Shaping a minibinder against CbiX

The binder covered a surface of loops and helices on the cobalamin biosynthesis protein CbiX from Sphaerotilaceae, where aromatic rings, arginines, histidines and exposed backbone offered contacts. All structures and outcomes below were computed with a structural model and have not been verified by measurement.

Target sequence: MSRALILLAHGARNPAWAAPFEAVVERIRAVQPALTVRLAFLELMPPDLTTVLHELAEAGTTDIEVMPMFLGGAGHVLRDVPPILEAVQAERDLRIHMHPALGQWAGMVEAMAAVCLSVLQGPRP

Starting binder, 72 residues: SMTIEEQIEAVEDQLDSVKNEMESAKFYLLYMAAKGNNDKEKIQKTYDEISQLEKEAKKLKKQLEELEKQLQ

The binder's first helix lay against target residues in two stretches, His10 to Ala23 and Phe70 to Arg79, and reached Glu43 and Leu44. Its second helix met target Arg13, Asn14 and Trp17. Each variant was made from, and compared with, the best design so far, called the template. Mutated residues always belong to the binder, and their contact partners to the target.

1. The first variant had asparagine in place of Asp13, tryptophan in place of Glu21 and asparagine in place of Glu56. Asp13 had formed a salt bridge with target Arg79, and both glutamates with Arg13. The variant was dropped, being predicted to bind far worse. It could not be placed reliably, perhaps because three charge pairs vanished together.

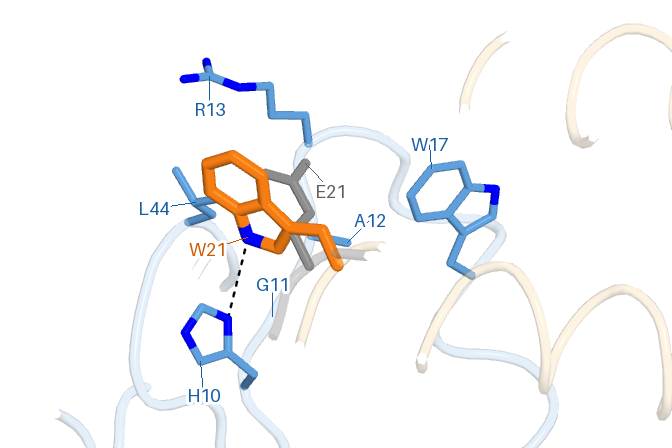
Tryptophan (new, orange) in place of binder Glu21 (old, gray), with target residues in blue, including Arg13, Trp17 and Leu44. These views use one predicted model apiece and draw its polar contacts as dashes; the discussion ignores those that don't recur across predictions.

2. Glycine went in place of Ala25, which had rested against target Trp17. As a result, predicted affinity increased, and this variant became the template. Glycine only grazed the ring, while binder Ile50 gained contact with Trp17 and binder Tyr28 with Ala19. Removing the methyl group probably let both helices settle closer.

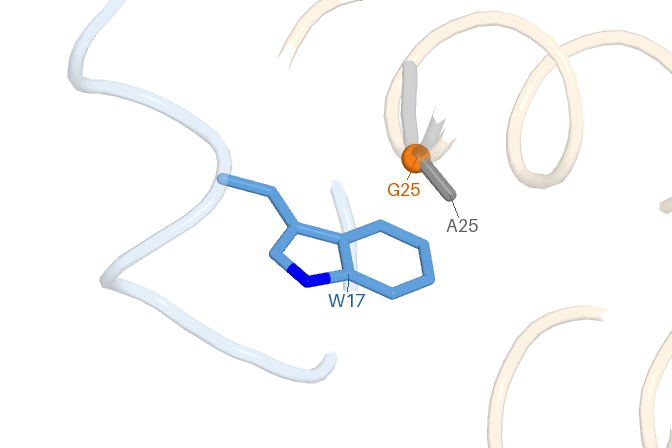
Glycine in place of binder Ala25, with target Trp17.

3. Threonine went in place of Ser24, which had brushed target His10, Gly11, Trp17 and Phe21. With it, the binder likely ranked alongside the template, which was retained. Threonine hydrogen-bonded to the Gly11 backbone and packed against Ala12 and Trp17, but losses elsewhere, at His76 and Trp17, may have offset this.

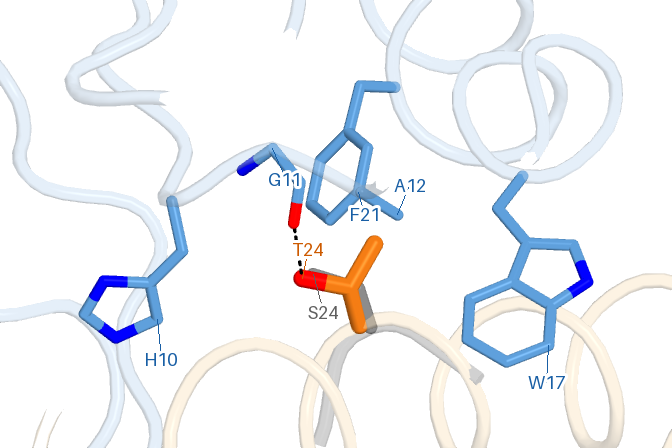
Threonine in place of binder Ser24, with target Gly11, Ala12 and Trp17.

4. This variant combined valine in place of Glu23, isoleucine in place of the lightly engaged Ser24 and aspartate in place of Glu56. Glu23 had hydrogen-bonded to the backbone of target Leu71 and Gly72, and Glu56 had paired with Arg13. Modelled binding was essentially unaltered, and the template stayed. Isoleucine lay against His10, Gly11, Trp17 and Phe21, possibly compensating for positions 23 and 56, which disengaged.

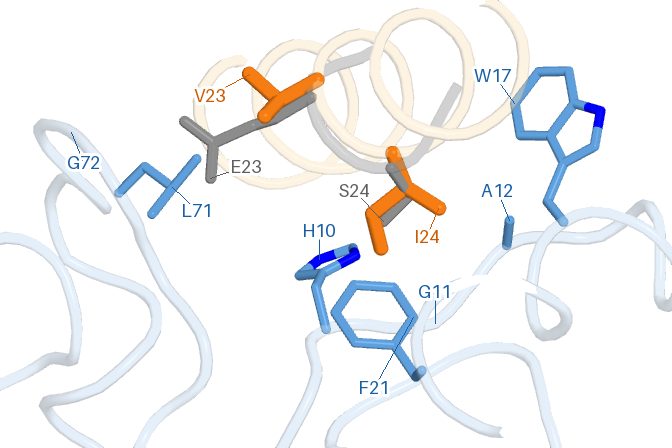
Isoleucine in place of binder Ser24 and valine in place of Glu23, with target Trp17, Phe21 and Leu71.

5. Tyrosine went in place of Glu49, which had hydrogen-bonded to target Asn14 and touched Trp17. The variant was discarded, with much weaker binding predicted. Tyrosine still touched Trp17 but bonded to Arg13 instead, and binder Asn20, Tyr28 and Ile50 each lost a contact. The bulky ring may have shifted the binder.

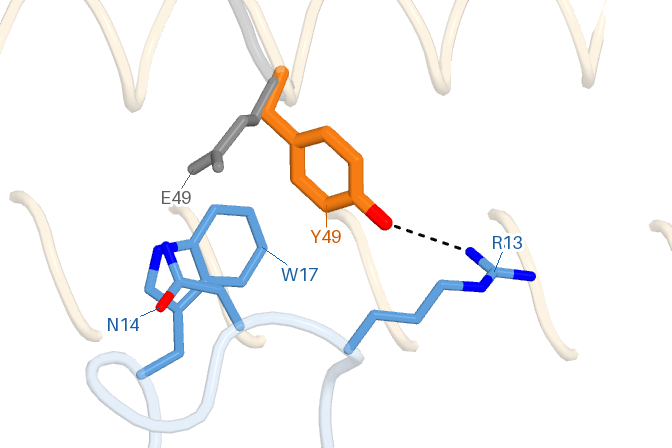
Tyrosine in place of binder Glu49, with target Arg13, Asn14 and Trp17.

6. Next came methionine in place of Asn20, asparagine in place of Glu49 and alanine in place of Ser51. Asn20 had touched target His10 and Phe70 and bonded to the Ala74 backbone, Glu49 had held Asn14, and Ser51 had no lasting partner. Computed affinity decreased. Methionine added packing against Val77, but the hydrogen bonds to Ala74 and Asn14 disappeared, plausibly outweighing that gain.

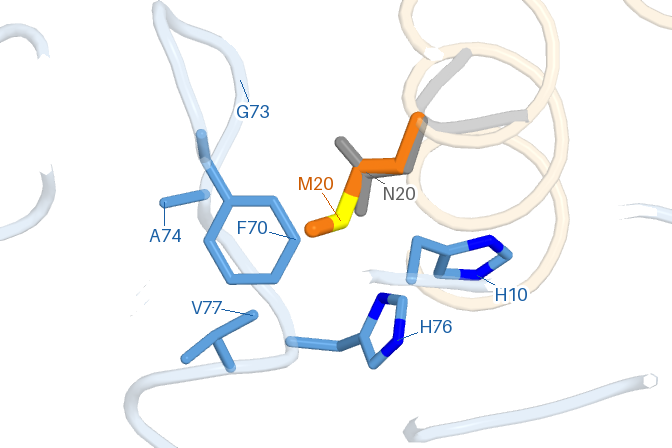
Methionine in place of binder Asn20, with target His10, Phe70, Ala74 and Val77.

7. Tyrosine went in place of Thr46, which had leaned on target Trp17. The resulting binder was predicted to rank below the template. Tyrosine kept that contact, while binder Tyr28 left Ala19 and binder Phe27 reached Leu102, suggesting that the added bulk nudged the first helix.

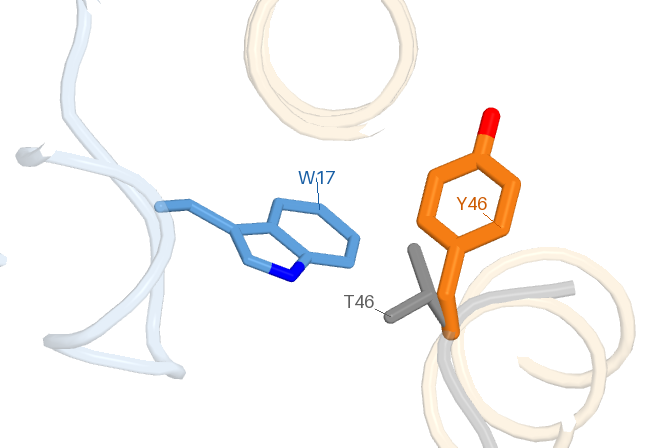
Tyrosine in place of binder Thr46, with target Trp17.

8. Asparagine went in place of Ser17, a hydrogen-bond partner of target Glu43. The model indicated about the same binding, so the template stood. Asparagine bonded to His10 instead, apparently an even exchange, although binder Glu21 lost touch with Leu44.

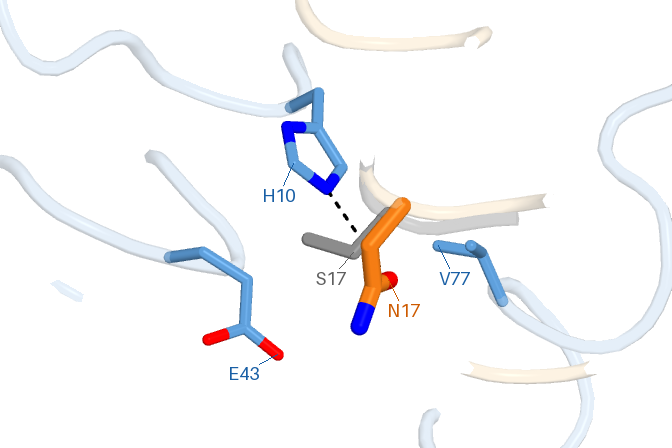
Asparagine in place of binder Ser17, with target His10 and Glu43.

9. This variant carried lysine in place of Glu12, histidine in place of Glu23 and arginine in place of Ile50. The old residues had met target His76, the Leu71 and Gly72 backbone, and Trp17, respectively. It was set aside as a far weaker predicted binder. No dependable complex emerged, and the added positive charge may have suited this arginine-bearing surface poorly.

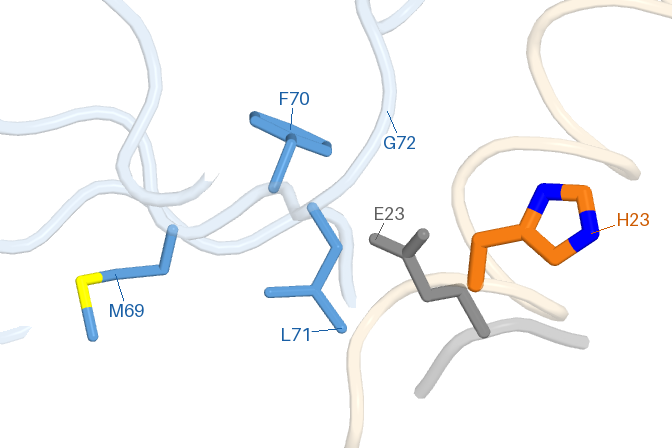
Histidine in place of binder Glu23, laid onto the template's pose, with target Phe70, Leu71 and Gly72.

10. Leucine went in place of Asp13, alanine in place of Ser24 and phenylalanine in place of Ile50. In this template Asp13 had hydrogen-bonded to target His76, while Ser24 had skimmed Trp17 and Ile50 had packed against it. Expected affinity fell. Leucine touched His76 and Val77, alanine made only glancing contacts, and phenylalanine found no steady partner. The lost hydrogen bond or the lost Trp17 packing could have been responsible.

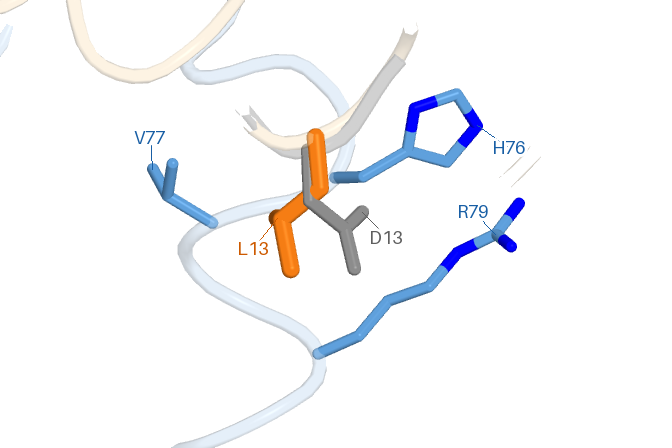
Leucine in place of binder Asp13, with target His76, Val77 and Arg79.

11. Serine went in place of Glu21, which had touched target Ala12 and Leu44 and held Arg13 through a salt bridge and a backbone hydrogen bond. With serine, the binder's predicted rank was far below the template's. Only faint contacts remained at this position, and binder Asp16 and Asn20 also lost interactions. Serine presumably lacked both the reach and the charge to hold Arg13.

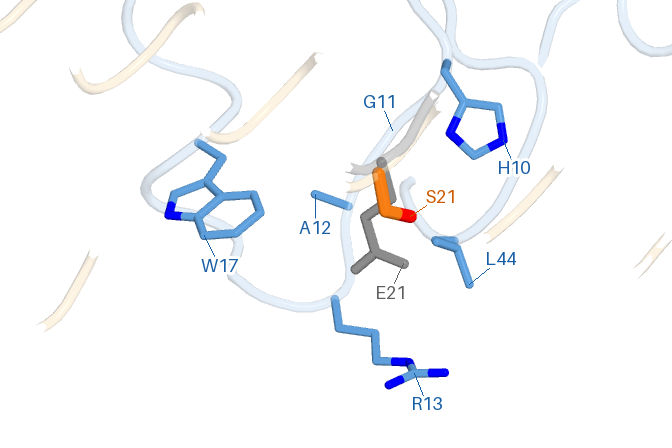
Serine in place of binder Glu21, with target Ala12, Arg13 and Leu44.

12. Arginine went in place of Gly25, aspartate in place of Phe27 and histidine in place of Glu56. Gly25 had bordered target Trp17, Phe27 had covered Pro20, Phe21 and Leu71, and Glu56 had paired with Arg13. The model returned severely impaired binding and no trustworthy arrangement. Crowding at Trp17 and a charge against a hydrophobic patch were plausible causes, though neither was isolated.

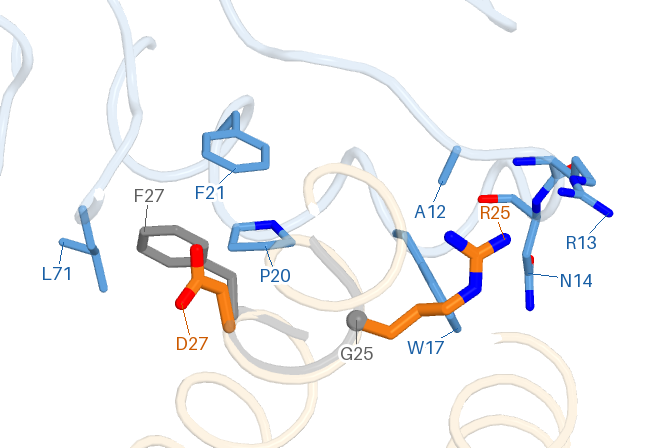
Aspartate in place of binder Phe27 and arginine in place of Gly25, laid onto the template's pose, with target Trp17, Pro20 and Phe21.

13. Serine went in place of Asp13, arginine in place of Glu23 and asparagine in place of Glu49. These acids had hydrogen-bonded to target His76, the Leu71 and Gly72 backbone, and Asn14, respectively. The variant was dropped, as computed binding was far worse. All those bonds vanished, as did binder Asn20's bond to Ala74, although Asn49 still touched Trp17. The polar losses probably added up.

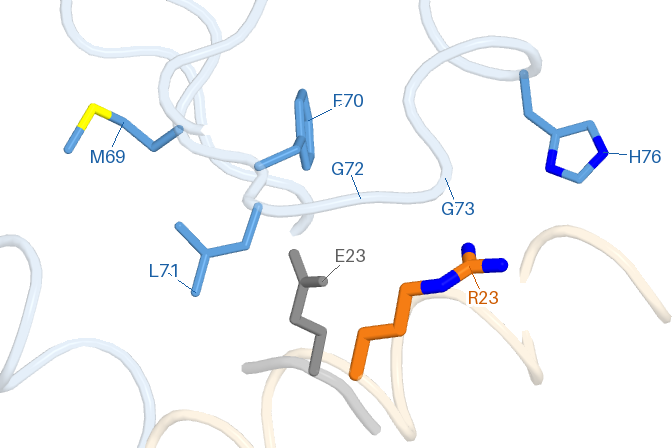
Arginine in place of binder Glu23, with target Leu71, Gly72 and Gly73.

14. Glutamine went in place of Asn20, alanine in place of Ser24 and serine in place of Thr46. Asn20 had bonded to the target's Ala74 backbone, while Ser24 had brushed Trp17 and Thr46 had rested on it. Predicted affinity rose, and all three mutations entered the template. Glutamine kept the packing against His10 and Phe70 and bonded to the Gly72 and Gly73 backbone, Ser46 hydrogen-bonded to Trp17, and Ala24 scarcely reached that ring. The new bonds may have outweighed backbone bonds lost by binder Asp16 and Glu23, but no single mutation could be credited.

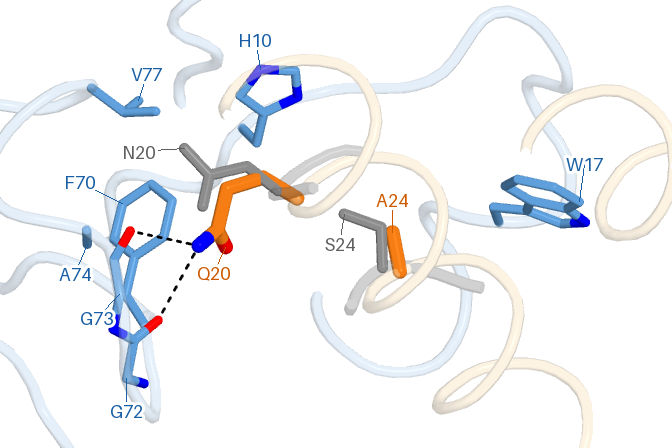
Glutamine in place of binder Asn20 and alanine in place of Ser24, with target His10, Trp17, Phe70, Gly72 and Gly73.

15. Methionine went in place of Gly25, threonine in place of Ser46 and isoleucine in place of Glu49. All three old residues had bordered target Trp17, with Ser46 bonding to it and Glu49 to Asn14. This binder was expected to rank far below the template. Its placement was uncertain, so crowding of Trp17 and lost hydrogen bonds remained conjectures.

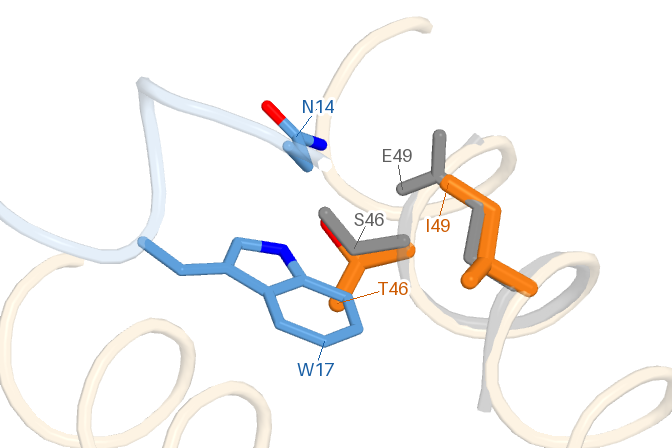
Isoleucine in place of binder Glu49 and threonine in place of Ser46, laid onto the template's pose, with target Asn14 and Trp17.

16. Asparagine went in place of Gly25, tyrosine in place of Phe27 and valine in place of Ile50. Gly25 and Ile50 had flanked target Trp17, and Phe27 had covered Pro20 and Phe21. Modelled binding was greatly impaired. Yet asparagine and valine both packed against Trp17 and tyrosine added Leu71, although binder Ser46 lost its Trp17 packing. These contacts did not readily explain so large a decline.

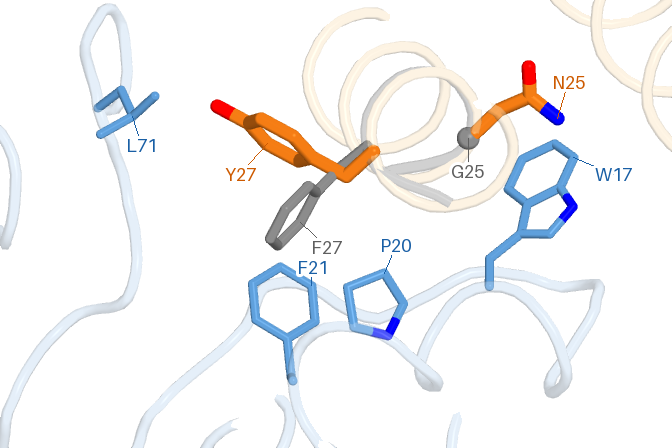
Tyrosine in place of binder Phe27 and asparagine in place of Gly25, with target Trp17, Pro20, Phe21 and Leu71.

The best design was variant 14, carrying Gln20, Ala24, Gly25 and Ser46. It was predicted to bind far better than the starting design, with a confidently modelled interface.

Final binder: SMTIEEQIEAVEDQLDSVKQEMEAGKFYLLYMAAKGNNDKEKIQKSYDEISQLEKEAKKLKKQLEELEKQLQ

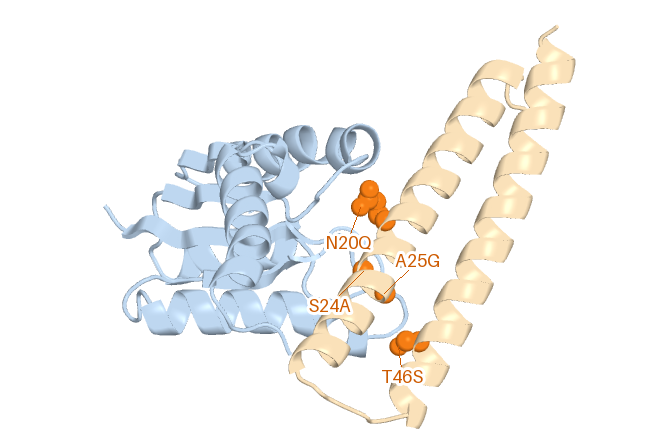
The final complex, with the target pale blue, the binder pale orange and side chains differing from the start as orange spheres.

Overall, the predictions favored leaving room for target Trp17, with glycine at binder position 25, a small hydroxyl side chain at 46, and aliphatic Ile50 and Leu53 against the ring. They favored long acidic side chains at 21 and 49, for target Arg13 and Asn14, and an amide at 20 for the backbone from Gly72 to Ala74. In the final model, the binder's aromatic Phe27, Tyr28 and Tyr31 covered the target helix around Pro20, while its acidic Glu9, Asp13 and Asp16 faced target His76 and Arg79. Binder positions 17 and 24 tolerated some change. The predictions disfavored serine at 21, tyrosine at 46 or 49 and, on the evidence of combined mutations only, larger residues at 25 or added positive charge.